# Designing an antibody against Taupapillomavirus 1 protein E6

Target, protein E6: MAKPMRIRSLCEETGSTASSILISCIFCLKLLTEEEKLLFDRKFLSLVWRGDSPFGICERCCWQRAQLDCILNRDCCLEADGVQALFQRPLCSLIVRCMCCLRPLSLEEKNWCAATGQTFMLVRRHWRSTCPTCLASL

Starting antibody Fv, numbered sequentially along each chain: VH: EVQLVESGAEVKKPGASVKVSCKASGYTSTNALVTWVRQAPGQGLEWMGWILFNNGGTNYAQRLQGRVTMTTDTSTSTAYMELRSLRSDDTAVYYCARYSDDDFRDGEYYGPPWGQGTLVTVSS VL: DIQMTQSPSSLSASVGDRVTITCRASQSVINFLNWYQQKPGKAPKLLISAIKGLASGVPSRFSGSGSGTDFTLTISSLQPDDFATYYCQQDYSSAWTFGQGTKLEIK

Computed backbone of the complex, before any changes:
């Protein structure tokens, strides 16, 4: 049987709750808080399995590693019109994650980024921009 | 743990060139960015540019365009910075710093390692 | 290029004081704002990455906060080891920039 990729699915398989299940960050090895476990699933991130042990990513590691990843692996920066023209795909067909928190952007959020002139950054062949929540809280 | 060792201090006359080396010891990833930063006596930090170790891509500070060249030698894990047409206001300590995913140890980020600095003195 | 302006340029404080250093960017740098500490004769050392991400080995009395143009480094209770020069630095644009520095001296 394939190992679950979501914390919620793992909870269902084991009869656990988000508060009771123990998930360590793959990077810092600290336990995720209940809120971090819920955010992990809401971000559509996938569990990494080391043997029978599941790992996620905590918010601190997510924040720091996302920034370094953009510095080391940035391919280009474009505005939304440039992205659509160069790659011949509409924004609705592109998966775009926040460069700060890695949460996937909804179509409304991608359109907001385009309307406000936010940068679209190509990192490791995947698109990043800035979600309104991170931008507002910056 | 990665350590960066820079070449020794140099004294140069105006109009000359200087080439500072920055060698990484220990295991290093080829996915790395080396930046060069200088500091004139009693002054703040001035960014000079960076170079990507994998492909040699560079970006230089606008004030130094045309006078600076950064290169790498992946076989020796060494980065180089050459500054040409030296002037007296190029007198500074020249630092290198190396950014890489390898700078995470036991899941903790310690930041980039820095070289010890190379004093370059430009005087007539 | 993105200009980074620090305030104050120098500061005298006593052990135990709460210290605040500010940094302003000429345009938004999103979360690409870092803080460095430098002691005389030494290379800079990263304290904080991405506004608020404390580097490992950095004491918890250091904290960072801010928005896309206005940023703050705070030392909650100053210790003797904290007397140094502090720099903010942006790496949002391809051309990186440092603030002019803030020298923190013992009163």
């Amino acid at each position: 049987m394939a190992k679950p990729m979501r914390i919620r699915s793992l909870c269902e398989e084991t009869g656990s709750t988000a508060s009771s299940i123990l998930i360590s960050c793959i990077f810092c090895l600290k336990l995720l808080t209940e809120e971090e476990k819920l955010l992990f699933d809401r971000k559509f991130l996938s569990l990494v399995w080391r043997g029978d042990s599941p790992f996620g990513i905590c918010e601190r590691c997510c924040w720091q590693r996302a920034q370094l990843d953009c510095i080391l692996n940035r391919d280009c920066c474009l505005e939304a019109d440039g992205v659509q023209a160069l790659f011949q795909r509409p924004l609705c067909s592109l998966i775009v994650r926040c460069m700060c928190c890695l949460r996937p952007l909804s179509l409304e959020e991608k359109n907001w980024c385009a309307a406000t002139g936010q940068t679209f950054m190509l990192v490791r062949r995947h698109w990043r921009s800035t979600c309104p929540t991170c931008l507002a809280s910056l | 743990e990665v350590q960066l060792v820079e070449s020794g201090a140099e004294v140069k006359k105006p109009g000359a060139s200087v080439k500072v080396s920055c060698k990484a010891s220990g295991y290093t990833s080829t996915n790395a960015l080396v930046t060069w930063v200088r500091q004139a006596p009693g002054q703040g930090l001035e960014w000079m540019g960076w170079i990507l170790f994998n492909n040699g891509g560079t970006n230089y500070a606008q004030r130094l365009q045309g006078r600076v060249t950064m290169t790498t030698d992946t076989s020796t894990s060494t980065a180089y910075m050459e500054l040409r047409s030296l002037r007296s206001d190029d007198t500074a300590v020249y630092y290198c710093a190396r950014y890489s995913d390898d700078d995470f140890r036991d899941g903790e980020y310690y930041g980039p390692p820095w070289g010890q600095g190379t004093l370059v003195t430009v005087s007539s | 290029d993105i200009q980074m302006t620090q305030s104050p340029s120098s500061l005298s404080a006593s052990v135990g004081d709460r210290v605040t250093i500010t940094c302003r960017a000429s345009q938004s740098v999103i979360n690409f704002l870092n803080w460095y500490q430098q002691k005389p004769g030494k290379a800079p050392k990263l304290l904080i990455s991405a506004i608020k991400g404390l580097a490992s080995g950095v004491p918890s009395r250091f904290s960072g906060s801010g928005s896309g143009t206005d940023f703050t480094l705070t030392i909650s209770s100053l210790q003797p080891d904290d007397f140094a020069t502090y720099y903010c630095q942006q790496d949002y644009s391809s051309a990186w920039t440092f603030g002019q520095g803030t020298k923190l001296e013992i009163k």

All structures and outcomes here are a model's predictions, plausible but untested by experiment.

## The light chain's loops

Problem: Light S49, in the framework, grazes target Q64 and Q67, and the backbone of G53, in CDR-L2, hydrogen-bonds to Q64. What does light S49->I/G53->T do?

Solution: The design comes out far behind in the prediction, so the start remains the current lead. The model finds no reliable binding arrangement, leaving unclear which replacement is responsible.

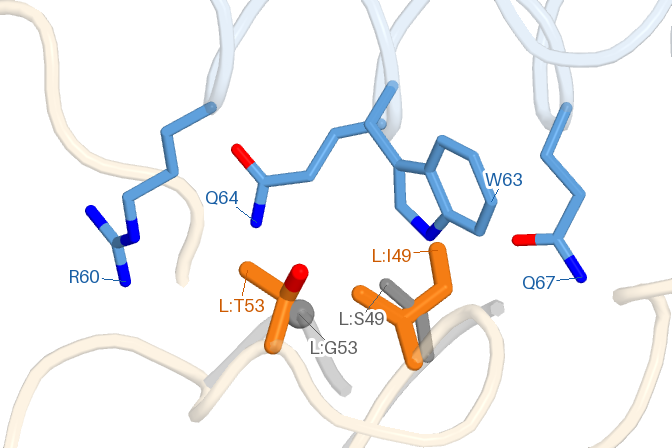
Light S49->I/G53->T near target R60, W63, Q64 and Q67, with old side chains gray, new ones orange and target residues blue. Dashes in these pictures mark polar contacts in a single prediction; the text follows the consensus of the predictions, so the two can differ.

Problem: Light D91, in CDR-L3, hydrogen-bonds to target Q67 and rests against I71. How does D91->T fare?

Solution: Predicted affinity is higher, and this becomes the current lead. Threonine keeps the I71 contact and trades the Q67 bond for a backbone bond to target R74, while light N31's backbone bonds to Q67. A small, uncharged residue probably suits nonpolar I71 better.

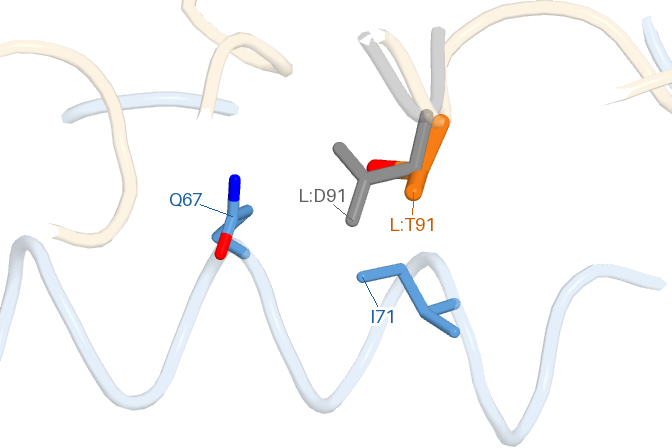
Light D91->T with target Q67 and I71.

Problem: Light I30, in CDR-L1, lies against target M99. What follows from I30->T?

Solution: It is expected to hurt and is dropped. Threonine only brushes target C100, T130 and L138, and light F32 loses target I71. Smaller and more polar, threonine likely covers M99 poorly.

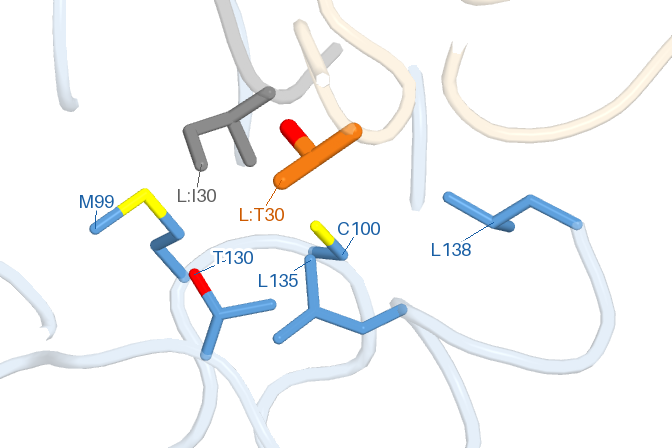
Light I30->T with target M99, C100, T130 and L138.

## Heavy CDR-H3

Problem: Heavy D106 only skims target F27. Does D106->A matter?

Solution: It is predicted to be neutral and is not kept. Alanine skims target F27 and C28, suggesting that this position contributes little.

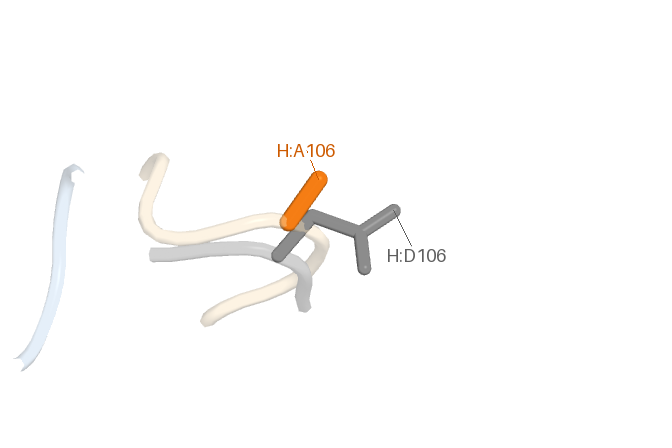
Heavy D106->A, with no target residue close enough to draw.

Problem: In the current lead, heavy D101 lightly touches target L68, L72 and R124. What about D101->E?

Solution: Predicted affinity is about the same, so D101 stays. The longer acid forms a salt bridge with target R65, a gain perhaps offset by the cost of shedding water.

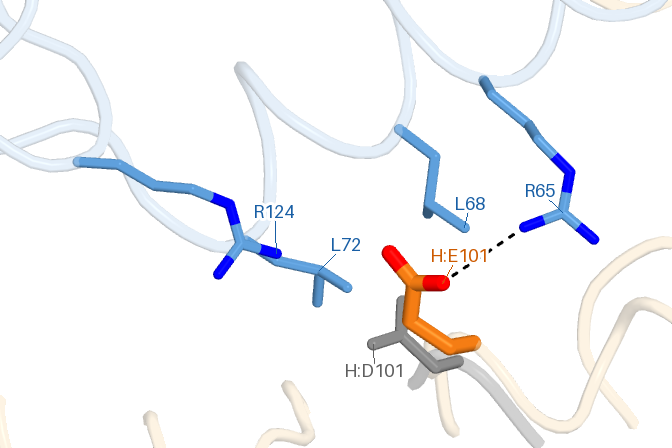
Heavy D101->E with target R65, L68, L72 and R124.

## The light chain along the W63 helix

Problem: Light N31 sits against target W63 and C100, and its backbone bonds to Q67. What does N31->Q do?

Solution: It is predicted to be strongly deleterious and is discarded. Glutamine contacts target M99, C100 and L138 but gives up W63 and the Q67 bond, and light F32 loses target I71. The longer amide may displace CDR-L1 from the helix.

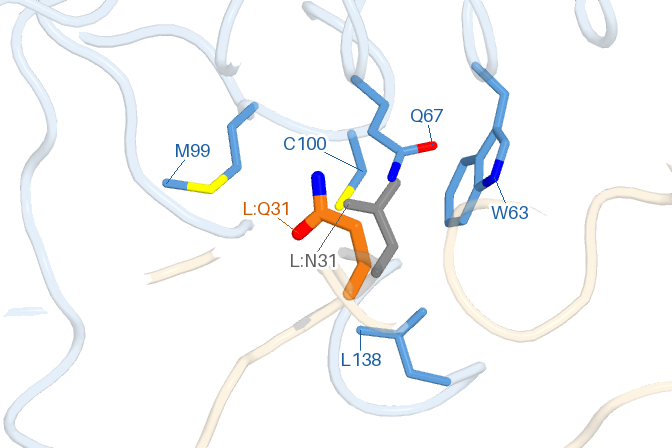
Light N31->Q with target W63, Q67, M99, C100 and L138.

Problem: Light G53 now just grazes target Q64. How does G53->F compare?

Solution: The prediction is level, and glycine stays. The ring meets target E59, R60, W63 and Q64, but light A50 loses its W63 backbone bond and Q67 contact, and light F32 loses target I71. Gains and losses seem to cancel.

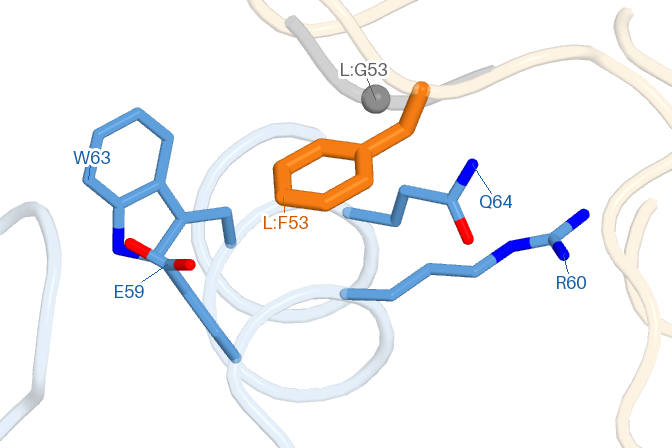
Light G53->F with target E59, R60, W63 and Q64.

Problem: Light A50 nestles against target W63 and Q67, with a backbone bond to W63, while S94 in CDR-L3 brushes R74. What comes of light A50->N/S94->N?

Solution: The pair is predicted to be harmful and is dropped. N50 adds hydrogen bonds to target W63 and Q67, and N94 remains peripheral. However, light N34 loses its bond to target Q67, and light F32 loses target I71. Crowding at position 50 is plausible, though neither replacement is tested alone.

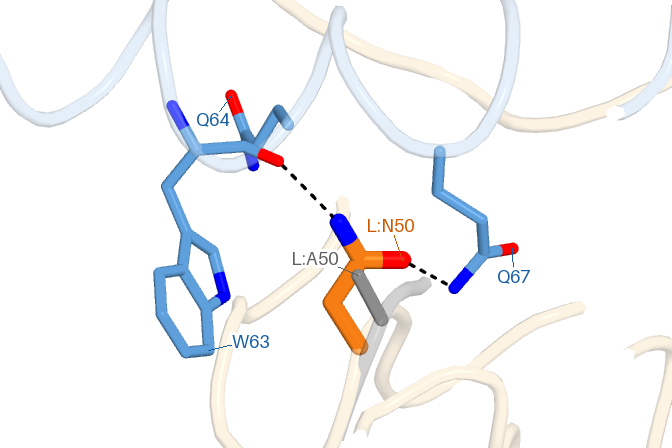
Light A50->N with target W63, Q64 and Q67.

Problem: Light L54, in CDR-L2, bonds to target R60 through its backbone. What happens with L54->G?

Solution: It is predicted to be harmless but no better, so leucine stays. The R60 bond survives, joined by another from the backbone to target Q64.

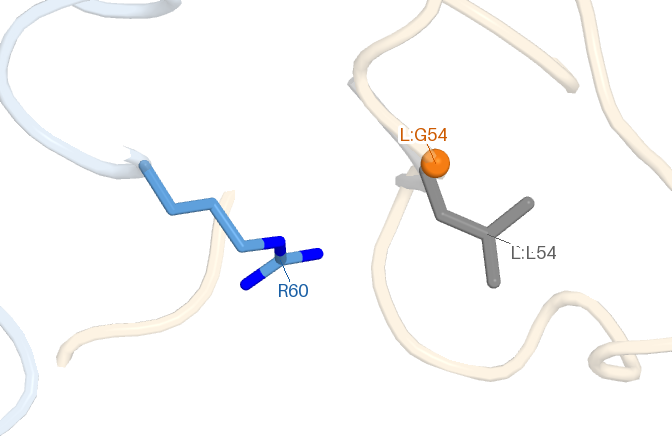
Light L54->G with target R60.

Problem: Given that same backbone bond to target R60, how does light L54->F fare?

Solution: Predicted affinity again barely moves, and the current lead stands. Phenylalanine makes the same backbone bonds as glycine, so the side chain apparently matters little.

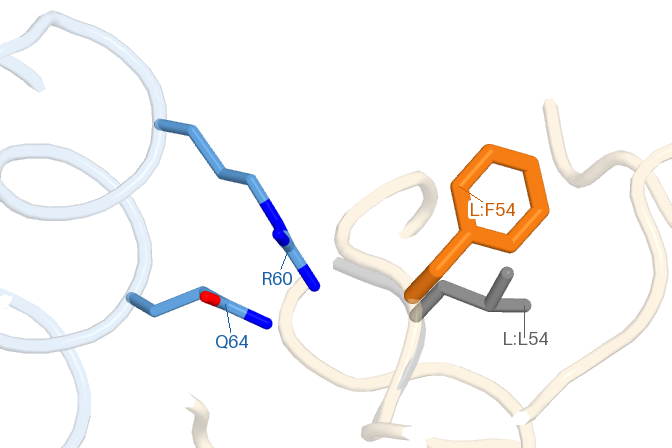
Light L54->F with target R60 and Q64.

## Around target Q67 and I71

Problem: Light T91 touches target I71, and its backbone bonds to R74. What does T91->Y do?

Solution: Predicted affinity is much lower, so threonine stays. Tyrosine keeps I71 but loses the R74 bond. Light N31 and N34 lose their bonds to target Q67, and light F32 loses target I71. The ring is probably too bulky here.

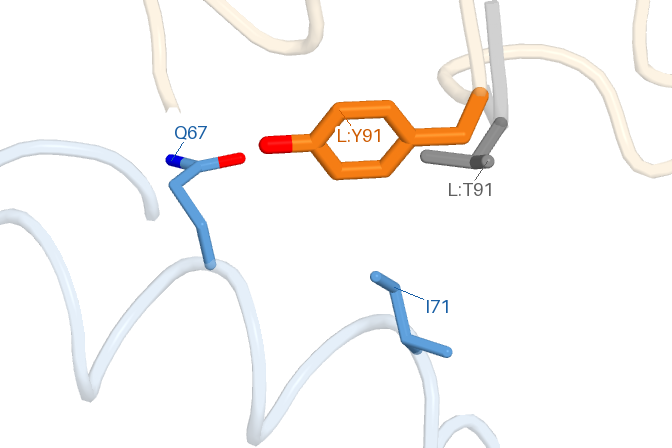
Light T91->Y with target Q67 and I71.

Problem: Light N31 still contacts target W63 and C100 and bonds to Q67. What about N31->F?

Solution: This step comes out ahead in the prediction and becomes the current lead. Phenylalanine keeps the backbone bond and spreads across target W63, A66, Q67, M99 and C100. A flat, nonpolar ring likely suits this largely hydrophobic patch better than either amide.

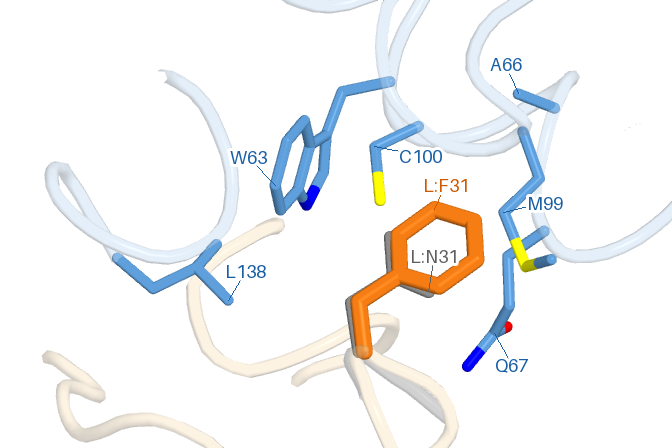
Light N31->F with target W63, A66, Q67, M99 and C100.

Problem: Heavy G107, in CDR-H3, skims target F27, C28 and C61, while light F32 presses on target Q67, C70, I71, M99 and M121. How does heavy G107->F/light F32->M fare?

Solution: The pair is expected to hurt and is not kept. Heavy F107 reaches target C28 and L29, but light M32 retains only target Q67 and C70, and light F31 loses its backbone bond. Losing the broad ring at 32 may be the cause, though this step cannot separate the replacements.

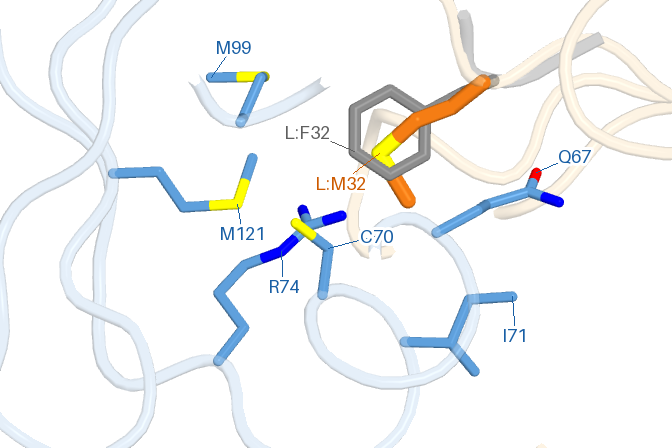
Light F32->M with target Q67, C70, I71, M99 and M121.

## CDR-H2, CDR-H3 and CDR-L2

Problem: Heavy L52, in CDR-H2, hardly reaches target L72. What does L52->R do?

Solution: It is predicted to be beneficial and joins the current lead. Arginine hydrogen-bonds to the backbone of target L72 and R74. Its long side chain probably reaches carbonyls left free where the helix ends.

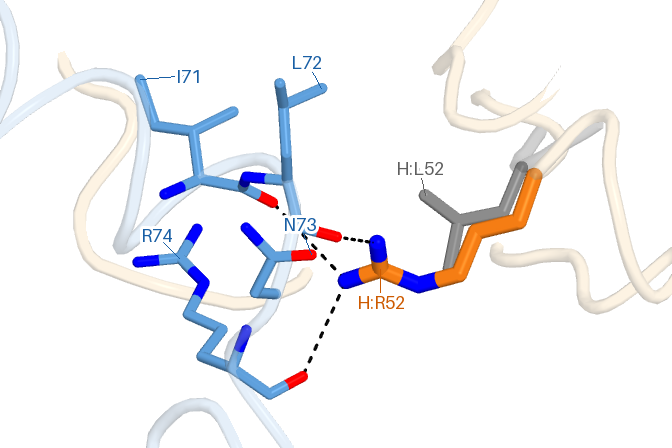
Heavy L52->R with target I71, L72, N73 and R74.

Problem: Light G53 still just grazes target Q64. How does G53->F fare in this background?

Solution: It is again predicted to be neutral and is left out. The ring makes its earlier contacts, and salt bridges join heavy E108 to target K30 and light K52 to target E59. Light A50 again loses its W63 bond and Q67 contact, perhaps offsetting these gains.

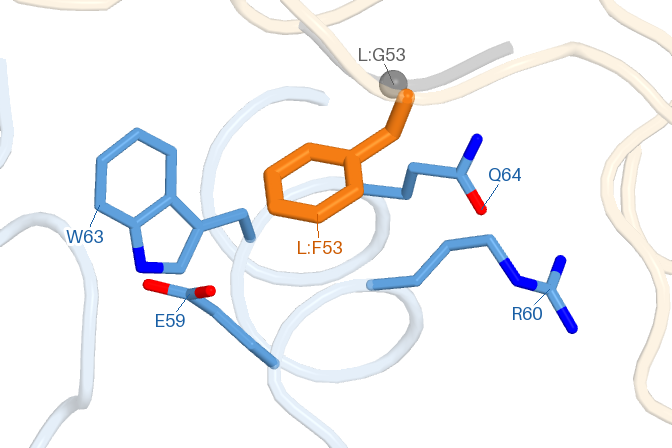
Light G53->F with target E59, R60, W63 and Q64.

Problem: Heavy F104, in CDR-H3, leans on target Q64, R65 and L68, while light G53 grazes Q64. What follows from heavy F104->W/light G53->E?

Solution: Predicted affinity is higher, and both enter the current lead. Tryptophan adds target F27. Glutamate lies along target R60, W63 and Q64, taking over the R60 salt bridge from heavy E108, and heavy D101 pairs with target R65. Wider coverage and charge pairing may both help, but neither replacement can be credited alone.

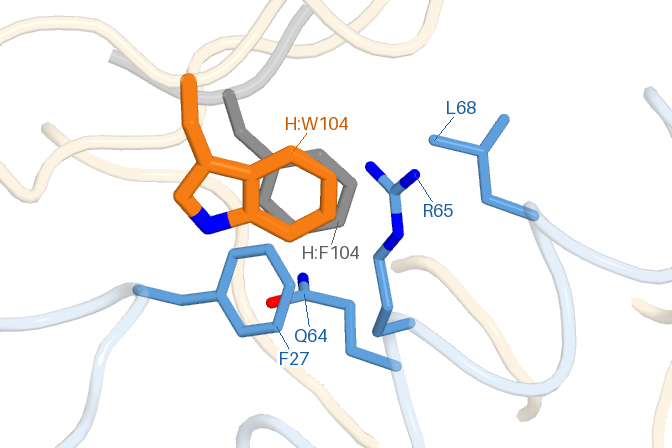
Heavy F104->W with target F27, Q64, R65 and L68.

Problem: Light I51, in CDR-L2, brushes target L138. What does I51->F do?

Solution: It comes out behind in the prediction, so isoleucine stays. The ring settles against target W63, and the contacts do not explain the decline.

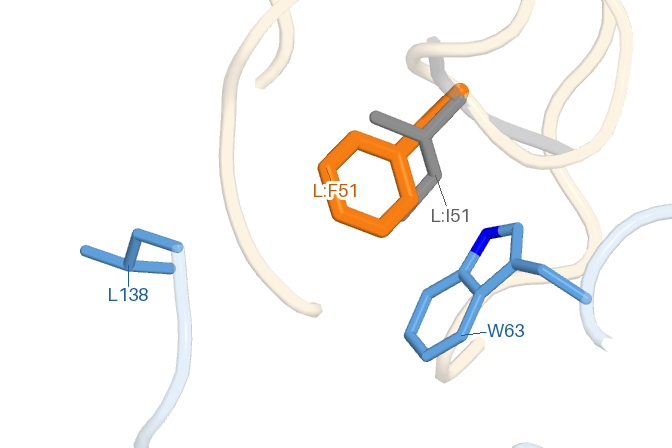
Light I51->F with target W63 and L138.

## What the target wants

The best design carries heavy L52->R/F104->W and light N31->F/G53->E/D91->T. It comes out far ahead of the start in the prediction, with a confidently modelled interface.

Its sequence: VH: EVQLVESGAEVKKPGASVKVSCKASGYTSTNALVTWVRQAPGQGLEWMGWIRFNNGGTNYAQRLQGRVTMTTDTSTSTAYMELRSLRSDDTAVYYCARYSDDDWRDGEYYGPPWGQGTLVTVSS VL: DIQMTQSPSSLSASVGDRVTITCRASQSVIFFLNWYQQKPGKAPKLLISAIKELASGVPSRFSGSGSGTDFTLTISSLQPDDFATYYCQQTYSSAWTFGQGTKLEIK

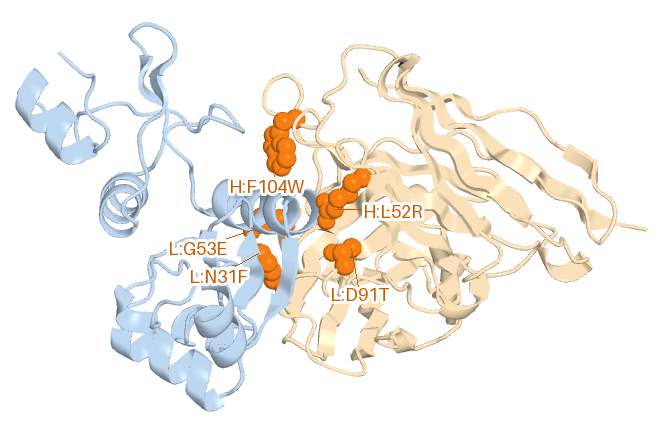
The final complex, with the target pale blue, the binder pale orange and side chains differing from the start as orange spheres.

The predictions favor nonpolar cover for the target's W63–I71 helix face and nearby M99: isoleucine at light 30 and aromatic rings at light 31 and 32. They favor small, uncharged threonine at light 91 beside target I71, and arginine at heavy 52 to bond with the backbone near target L72. Tryptophan at heavy 104 and glutamate at light 53, opposite target R60, are favored as a pair. Light 54 and heavy 106 appear tolerant.

The predictions argue against threonine at light 30, glutamine at light 31, tyrosine at light 91 and phenylalanine at light 51. Added contacts offer little when they disturb the hydrogen bonds to target Q67 or the fit of light F32 against target I71.